Mutating a minibinder against an antibiotic biosynthesis monooxygenase

The surface this binder covers has two parts: an exposed β-strand, whose backbone can pair with another strand, and a neighbouring helical region that mixes charged and nonpolar side chains. A short loop joins them. They belong to an antibiotic biosynthesis monooxygenase from Pseudomonadota, and the binder is a small protein of 76 residues.

Target sequence: MTRQFVVATITADPQHAAMVEAALLAAVPVVRTEEGCEQYDLHRDREAPHRFTMLERWRDERALDIHGKAPAFRKLASELEGRATLHVVLLEKLI

Starting binder: MELDIDFINRSASMTFISKDGERLRAVLKVDPETGELTIRLYDEDNNELEEDVLKTMTRQNRRIFKILLEILLRRN

Predicted structure:
Amino acid sequence: MTRQFVVATITADPQHAAMVEAALLAAVPVVRTEEGCEQYDLHRDREAPHRFTMLERWRDERALDIHGKAPAFRKLASELEGRATLHVVLLEKLI
Amino acid sequence: MELDIDFINRSASMTFISKDGERLRAVLKVDPETGELTIRLYDEDNNELEEDVLKTMTRQNRRIFKILLEILLRRN
Repeated sequence: MTRQFVVATITADPQHAAMVEAALLAAVPVVRTEEGCEQYDLHRDREAPHRFTMLERWRDERALDIHGKAPAFRKLASELEGRATLHVVLLEKLI
Repeated sequence: MELDIDFINRSASMTFISKDGERLRAVLKVDPETGELTIRLYDEDNNELEEDVLKTMTRQNRRIFKILLEILLRRN
């Protein structure tokens, strides 16, 4: 059982920023109910209002795998179509 | 592991450590006119490899790769 630490950056086309933000905000409470979700915190970049960062922690690899296939993420992915890019990094926590 | 998903152009890339400890990058693109998926694999020096991408992947690599495929191949 190894905790999964994730940083996801969502960059919206500026013309779609409000819609992307709304989609991300709507996803947060649902994702937080998923088994193994320990952290799912949405942030807006202070210098780029169309860029968002999700800070995530998942109990294990299985929890993260289930999340990627879950209805909340599938809905979010559908809402991002044509509107954004997503950059995800899996991290090792050092301290 | 690093993932890039372009929801505008229906493409993605995944940078991962293979079963053999090599840092590899898989690039996935969906042709906007035909819907055809192409998958290309590159090493650290950007040399294209002809190896089956799944054979280079650990179990965790494959789980994430399948999620990328589902995202790119979804119909709207």

All structures and binding outcomes here come from computation, and none has been measured in the laboratory.

At the start, binder residues Met1, Leu3 and Ile5 form backbone hydrogen bonds with target Leu90, Val88 and Leu86. Just past this paired stretch, binder Phe7 nestles among target Ala77, Leu80, Glu81, Ala84 and Leu86, while the binder's helix lies across the helical region. Each variant is made from the best design so far, the incumbent, and compared with it.

1. What happens when binder Ile5 goes to Trp and Asp6 to Tyr? Both sit in the first strand, where Ile5 pairs with and rests against target Leu86, and Asp6 touches target Thr85. Result: The variant is predicted to bind far more weakly, and it cannot be placed reliably on the target. Two bulky rings may disrupt the strand pairing, though their effects cannot be separated.

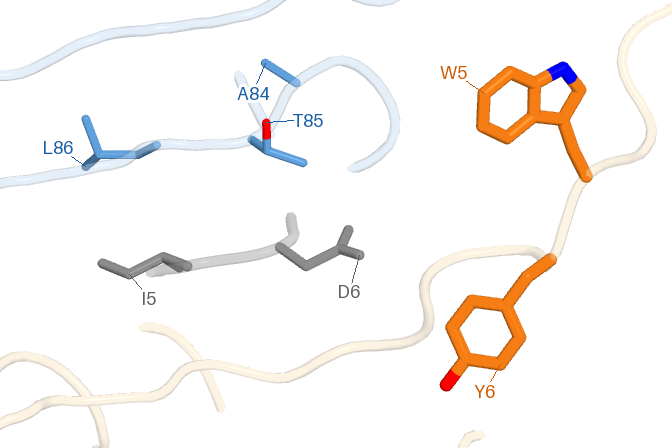
Ile5 to Trp and Asp6 to Tyr, laid onto the incumbent's pose, with old side chains gray, new ones orange, and target Ala84, Thr85 and Leu86 blue. Each close-up shows one of several predicted models, with close polar atoms joined by dashes; a bond that most other predictions lack is treated as absent in the text.

2. How does the binder fare with Ile8 to Tyr and Ile71 to Tyr? Ile8, in a loop, lies against target Gly82, Arg83 and Ala84, and Ile71, in the helix, meets target Phe73. Result: It comes out behind in the prediction. Tyr8 hydrogen-bonds to the target backbone at Asp13 and Arg83, and Tyr71 does so at Gly68 while touching Phe73, Arg74 and Ala77. Binder Asp6, however, loses target Thr85. The added contacts may not repay the cost of fitting larger, more polar groups.

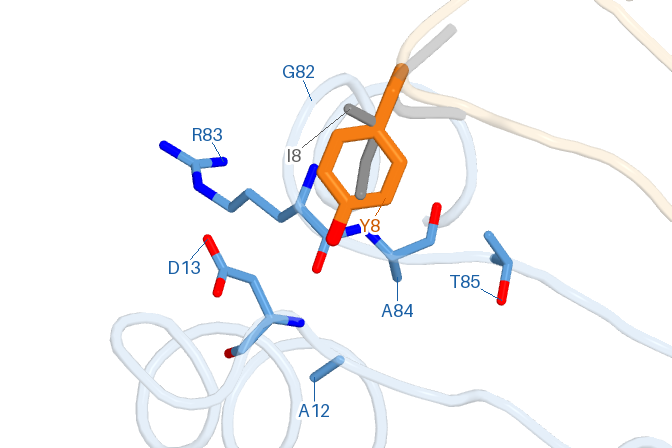
Ile8 to Tyr beside target Asp13, Gly82, Arg83, Ala84 and Thr85.

3. What follows from Asp6 to Pro together with Gln60 to Arg? Binder Asp6 leans on target Thr85, while Gln60, in the binder's helix, hydrogen-bonds to target Gln4 and touches Glu61. Result: The predicted effect is strongly negative, and no dependable binding arrangement emerges. Proline restricts the backbone and lacks an amide hydrogen, so it could distort the strand, but this pair alone cannot assign the blame.

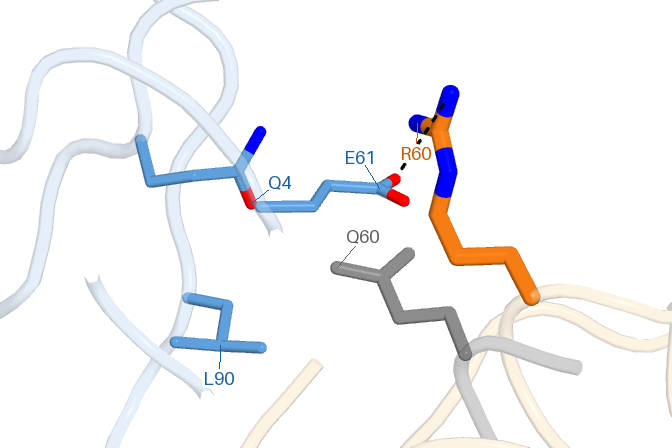
Gln60 to Arg near target Gln4, Glu61 and Leu90.

4. What does Met1 to Gln do at the binder's tip? Met1 makes a backbone hydrogen bond with target Leu90 and also lies against it. Result: The mutation is predicted to impair binding. Gln1 keeps both interactions, and binder Gln60 and Arg74 even gain hydrogen bonds, so the contacts do not explain the loss. Perhaps a polar amide suits leucine less well than methionine does.

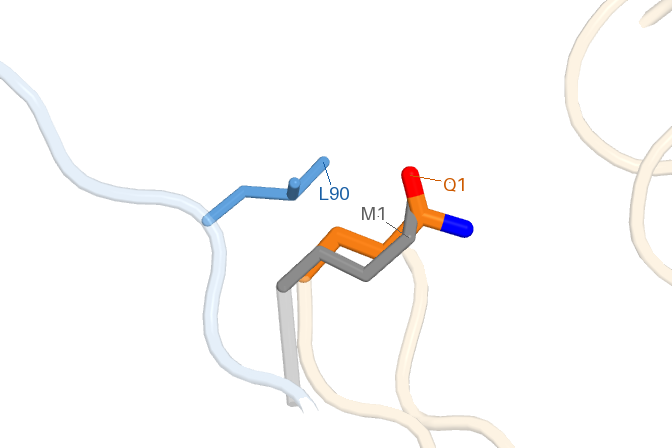
Met1 to Gln next to target Leu90.

5. How does Gln60 to Arg behave alone? The binder's glutamine hydrogen-bonds to target Gln4 and sits against the acidic Glu61. Result: This variant is predicted to bind more tightly and becomes the incumbent. Arg60 keeps those contacts and adds salt bridges to target Glu61 and Asp65. Binder Arg63 and Ile67 also engage Asp65, although Leu3 no longer rests against target Val88. A long, positive side chain probably complements this acidic patch. The outcome also points to Pro6 as the trouble in variant 3.

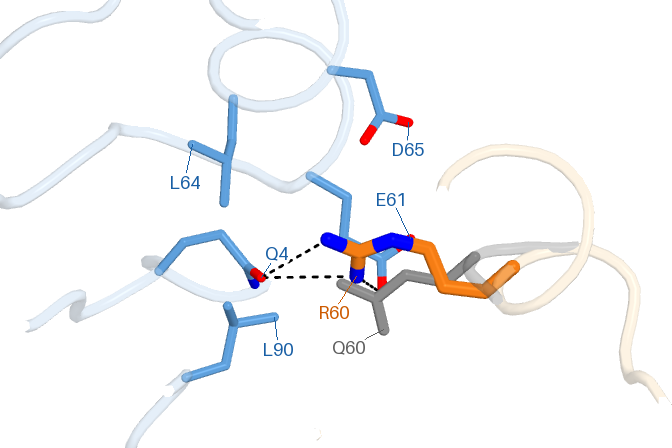
Gln60 to Arg among target Gln4, Glu61, Leu64 and Asp65.

6. What is the effect of Asp6 to Leu? This puts a nonpolar side chain in the binder's strand where aspartate touches target Thr85. Result: The variant falls far behind in the prediction, with its position on the target left uncertain. Here the loss belongs to position 6 alone, and the modest Thr85 contact hardly accounts for it. Since the Tyr6 and Pro6 variants also fare badly, aspartate may help hold the local shape needed for pairing.

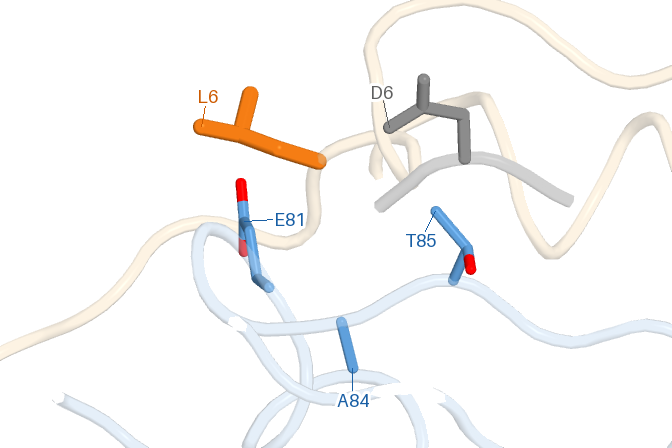
Asp6 to Leu, laid onto the incumbent's pose, with target Glu81, Ala84 and Thr85.

7. Where do Met1 to Ile and Glu2 to Phe leave the binder? In the incumbent, Met1 pairs through its backbone with target Leu90, and Glu2, in the strand, touches and hydrogen-bonds to target His87. Result: Binding is predicted to weaken. Ile1 preserves the backbone bond, while Phe2 lies against target His87 and Val89 without the hydrogen bond. Either the branched isoleucine or the large ring could be the poorer fit.

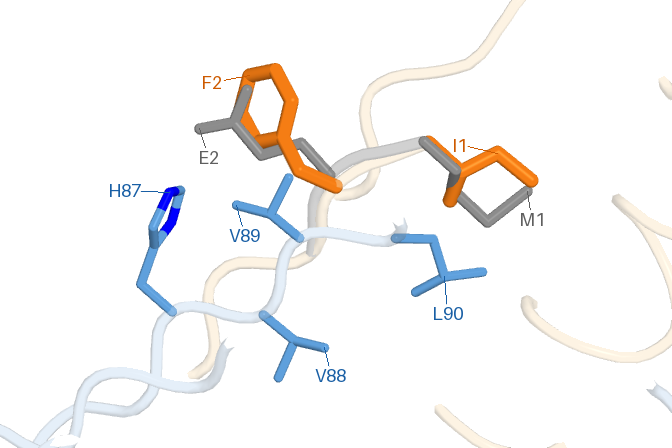
Met1 to Ile and Glu2 to Phe along target His87, Val88, Val89 and Leu90.

8. What comes of Arg60 to Glu and Ile71 to Leu, both in the binder's helix? Arg60 hydrogen-bonds to target Gln4 and forms salt bridges with Glu61 and Asp65, and Ile71 contacts target Phe73. Result: The predicted effect is negative. Leu71 still meets Phe73, but Glu60 gives up the arginine's interactions and sets a negative charge near target Glu61. Repulsion is the likelier cause, though the leucine may contribute.

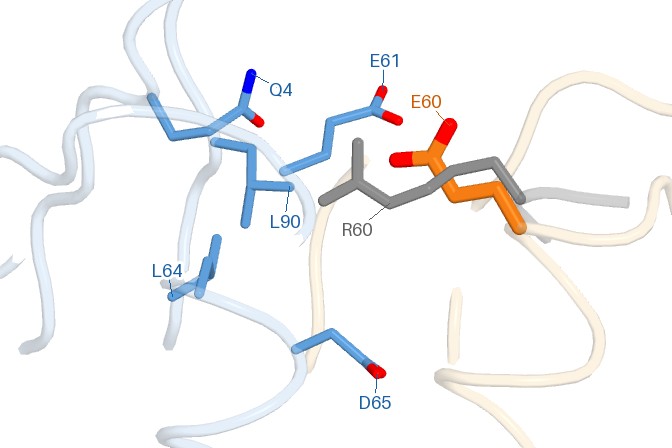
Arg60 to Glu with target Gln4, Glu61, Leu64 and Asp65.

9. How do Ile64 to Tyr and Asn76 to Asp compare with the incumbent? Ile64, in the binder's helix, only grazes target Asp65, and the terminal Asn76 has a backbone hydrogen bond with target Arg74. Result: Together they are predicted to impair binding. Tyr64 reaches target Leu90, but Asp76 lands against the similarly charged target Glu81. Binder Arg63 also loses its salt bridge to target Asp65, and Ile67 its contact with target Gly68. Both repulsion and a nudged helix are plausible causes.

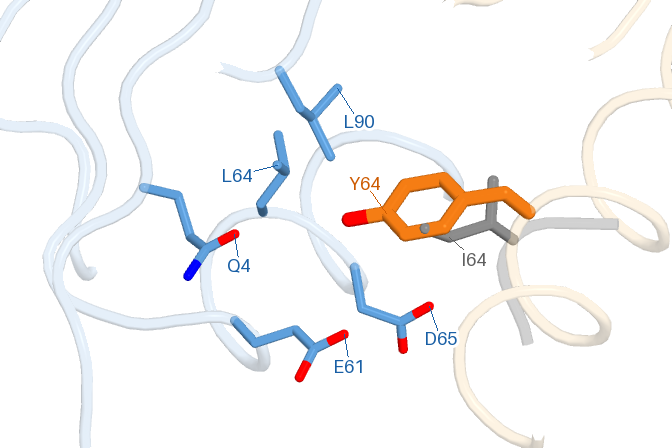
Ile64 to Tyr near target Glu61, Leu64, Asp65 and Leu90.

10. What happens with Glu2 to Ile and Arg75 to Asn? Binder Glu2 hydrogen-bonds to target His87, and Arg75, in the binder's tail, forms a salt bridge with target Glu81. Result: The pair comes out ahead in the prediction, and both mutations join Arg60 in the new incumbent. Ile2 merely brushes target His87, Val88 and Val89, and Asn75 has no lasting partner, so the contacts do not explain the gain. Isoleucine's preference for strands might help, but neither mutation can be credited alone.

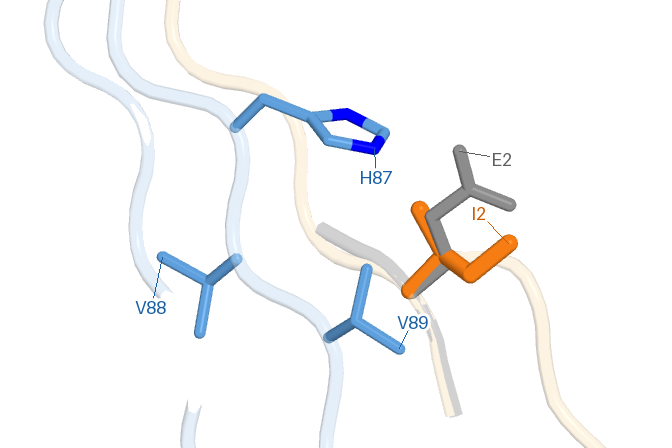
Glu2 to Ile opposite target His87, Val88 and Val89.

11. What does Arg10 to Lys do? Arg10 lies in the binder's second strand and makes no consistent contact with the target. Result: Predicted binding is about the same, so the incumbent stays. Lys10 forms a salt bridge with target Glu81, but such a pair may earn little more than the interactions with water it replaces.

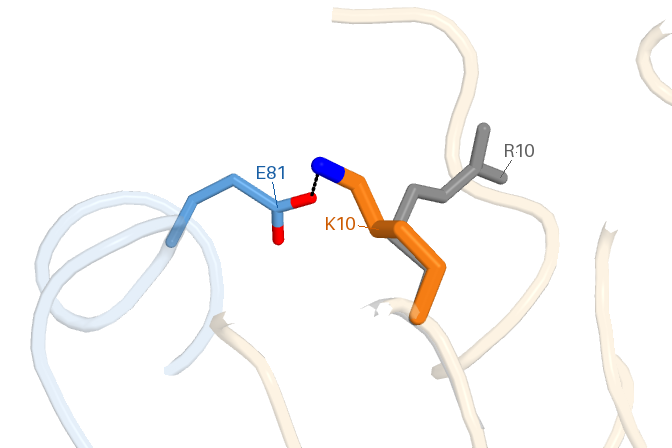
Arg10 to Lys with target Glu81.

12. How does the binder respond to Met1 to Glu? Met1 currently rests against target Leu90 and shares a backbone hydrogen bond with it. Result: The mutation is predicted to impair binding severely. Glu1 retains the hydrogen bond but loses the packing. Together with the milder loss for glutamine, this suggests that polarity is unwelcome beside Leu90, and negative charge especially so.

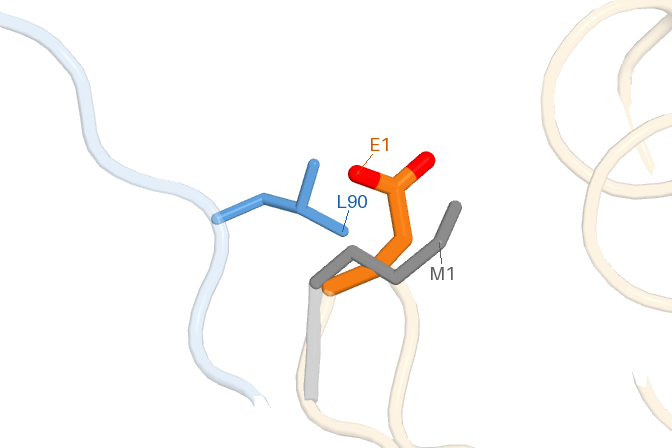
Met1 to Glu beside target Leu90.

13. What follows from Asn47 to Lys? This binder loop residue has no regular partner on the target. Result: The prediction is essentially unchanged, and the mutation is not kept. Lys47 finds no partner either, so its charge is probably too remote to matter.

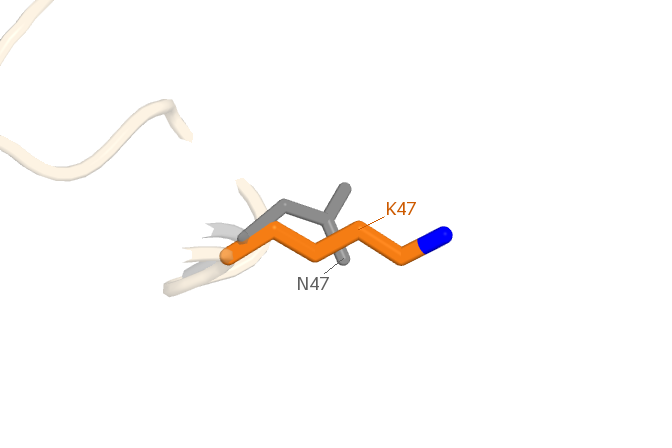
Asn47 to Lys, with no target residue close enough to draw.

14. What about Phe16 to Tyr? The mutation adds a hydroxyl to a ring in the binder's second strand that does not engage the target. Result: The variant comes out about level in the prediction, leaving the incumbent in place. Tyr16 also stays off the interface, and the fold presumably accommodates it.

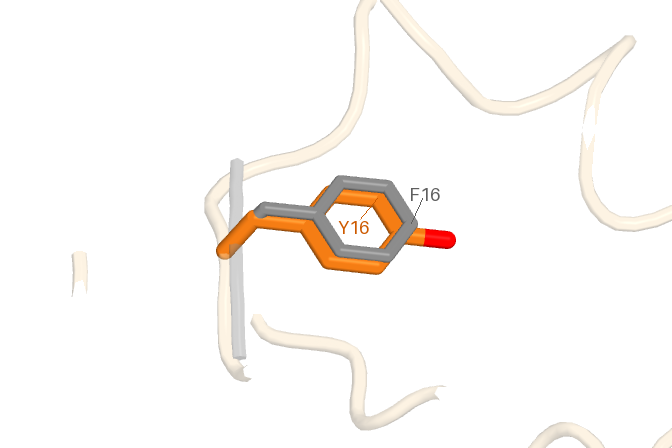
Phe16 to Tyr, with no target residue within drawing range.

15. How does Arg59 to Pro play out? Arg59 adjoins Arg60 in the binder's helix but has no stable target contact of its own. Result: The predicted effect is neutral, and Arg59 stays. Pro59 likewise leaves the target alone. Proline is often tolerated near the beginning of a helix, which may apply here.

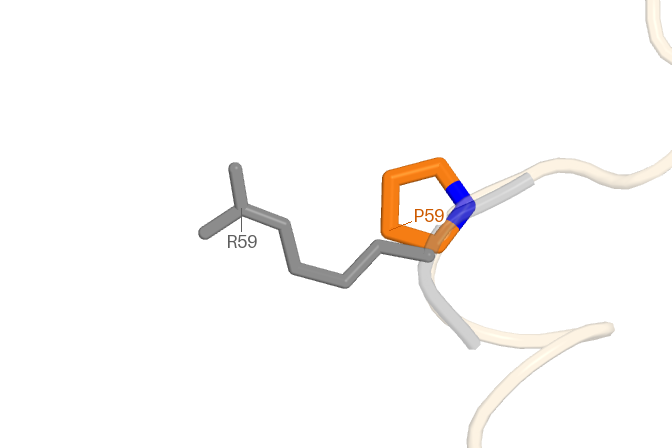
Arg59 to Pro, with no target residue near enough to show.

16. What do Leu49 to Val and Val53 to Pro bring? Both positions lie in binder loop regions, without sustained target contact. Result: The variant is predicted to bind about as tightly as the incumbent and is set aside. Neither new residue engages the target, and the loops seem able to absorb the changes.

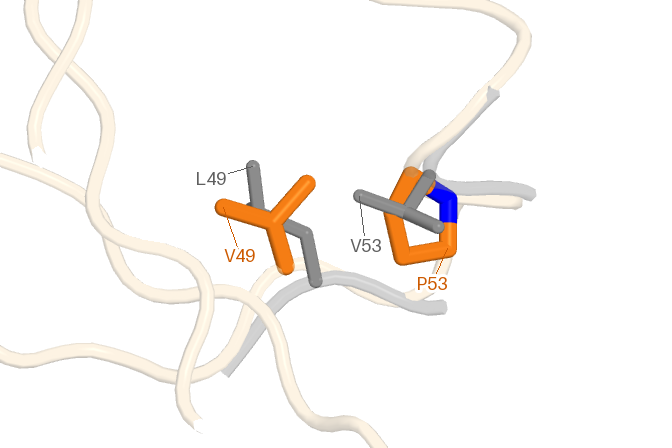
Leu49 to Val and Val53 to Pro, with no target residue close enough to appear.

17. What happens when Arg10 to Lys is combined with Leu54 to Met? Neither the binder's strand arginine nor its loop leucine holds on to the target. Result: Predicted binding holds roughly steady, and neither mutation is adopted. Lys10 again pairs with target Glu81, apparently to little benefit, and Met54 remains outside the interface.

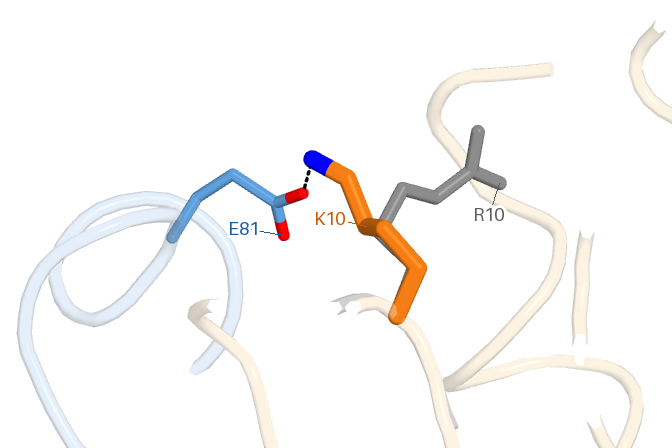
Arg10 to Lys near target Glu81.

18. How do Ile67 to Val and Glu70 to Ala affect the design? In the binder's helix, Ile67 lies across target Asp65, Gly68 and Lys69, while Glu70 now only skims target Lys69. Result: The variant is predicted to bind more weakly. Val67 keeps Gly68 and Lys69 but no longer reaches Asp65, and Ala70 has no lasting contact. The shorter side chains probably loosen the fit between the helices, though their shares are unknown.

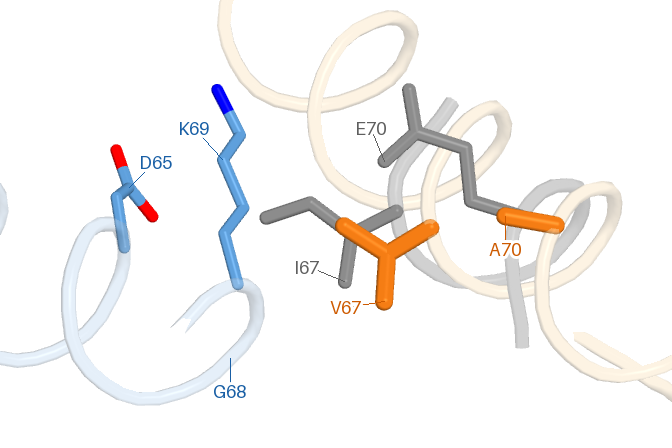
Ile67 to Val and Glu70 to Ala facing target Asp65, Gly68 and Lys69.

19. What comes of pairing Arg10 to Lys with Asn47 to Lys? In the incumbent, neither the strand position nor the loop position has a persistent target contact. Result: The prediction shows no appreciable change, and the incumbent stands. Lys10 makes its salt bridge to target Glu81 and Lys47 stays unengaged, much as each does alone.

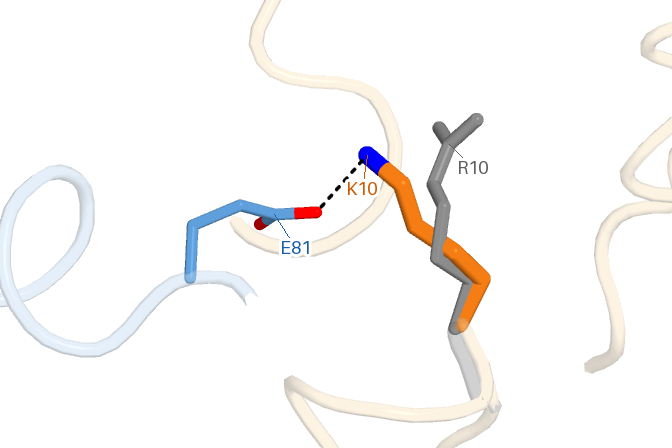
Arg10 to Lys alongside target Glu81.

The best design is variant 10, which carries Glu2 to Ile, Gln60 to Arg and Arg75 to Asn. It comes out far ahead of the starting binder in the prediction, and its interface is modelled with confidence.

Final binder: MILDIDFINRSASMTFISKDGERLRAVLKVDPETGELTIRLYDEDNNELEEDVLKTMTRRNRRIFKILLEILLRNN

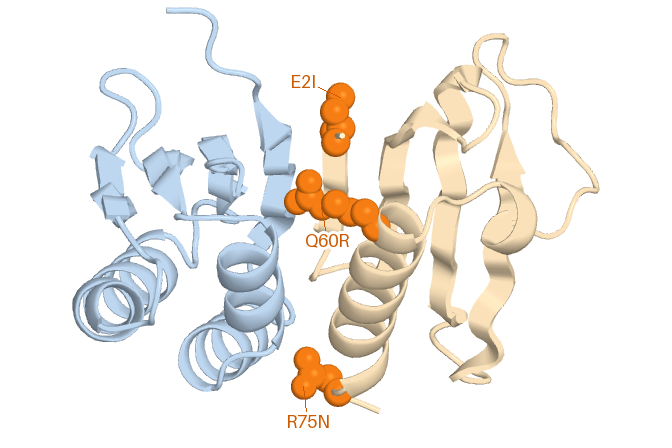
The whole final complex, with the target pale blue, the binder pale orange and the side chains that differ from the start as orange spheres.

Against this target, the predictions favor a binder strand that pairs with target Leu86, Val88 and Leu90 through the backbones of Ile5, Leu3 and Met1. Along it, they prefer nonpolar methionine at position 1 and aspartate at position 6. Binder Asp4 hydrogen-bonds to target His87, and Phe7 sets an aromatic ring between the target's helix and strand, although no variant tests either. Binder Ile8 covers the connecting loop. Ile2 and Asn75 are favored as a pair, for reasons the contacts leave open.

On the binder's helix, the predictions favor positive charge facing target Glu61 and Asp65, supplied by Arg60 and Arg63, with the direct evidence coming from position 60. Nonpolar Ile67 and Ile71 continue the interface over target Gly68, Lys69 and Phe73, and binder Arg74 hydrogen-bonds to the backbone of the target's own Arg74.

The clearest things to avoid, by these predictions, are replacing binder Asp6 and putting a polar or acidic residue at position 1. Paired mutations also argue, less directly, against acids near target Glu61 or Glu81, extra aromatic bulk at the interface, and shorter side chains at binder positions 67 and 70. The mutations tried away from the interface, and the added salt bridge from position 10, leave predicted binding about where it is.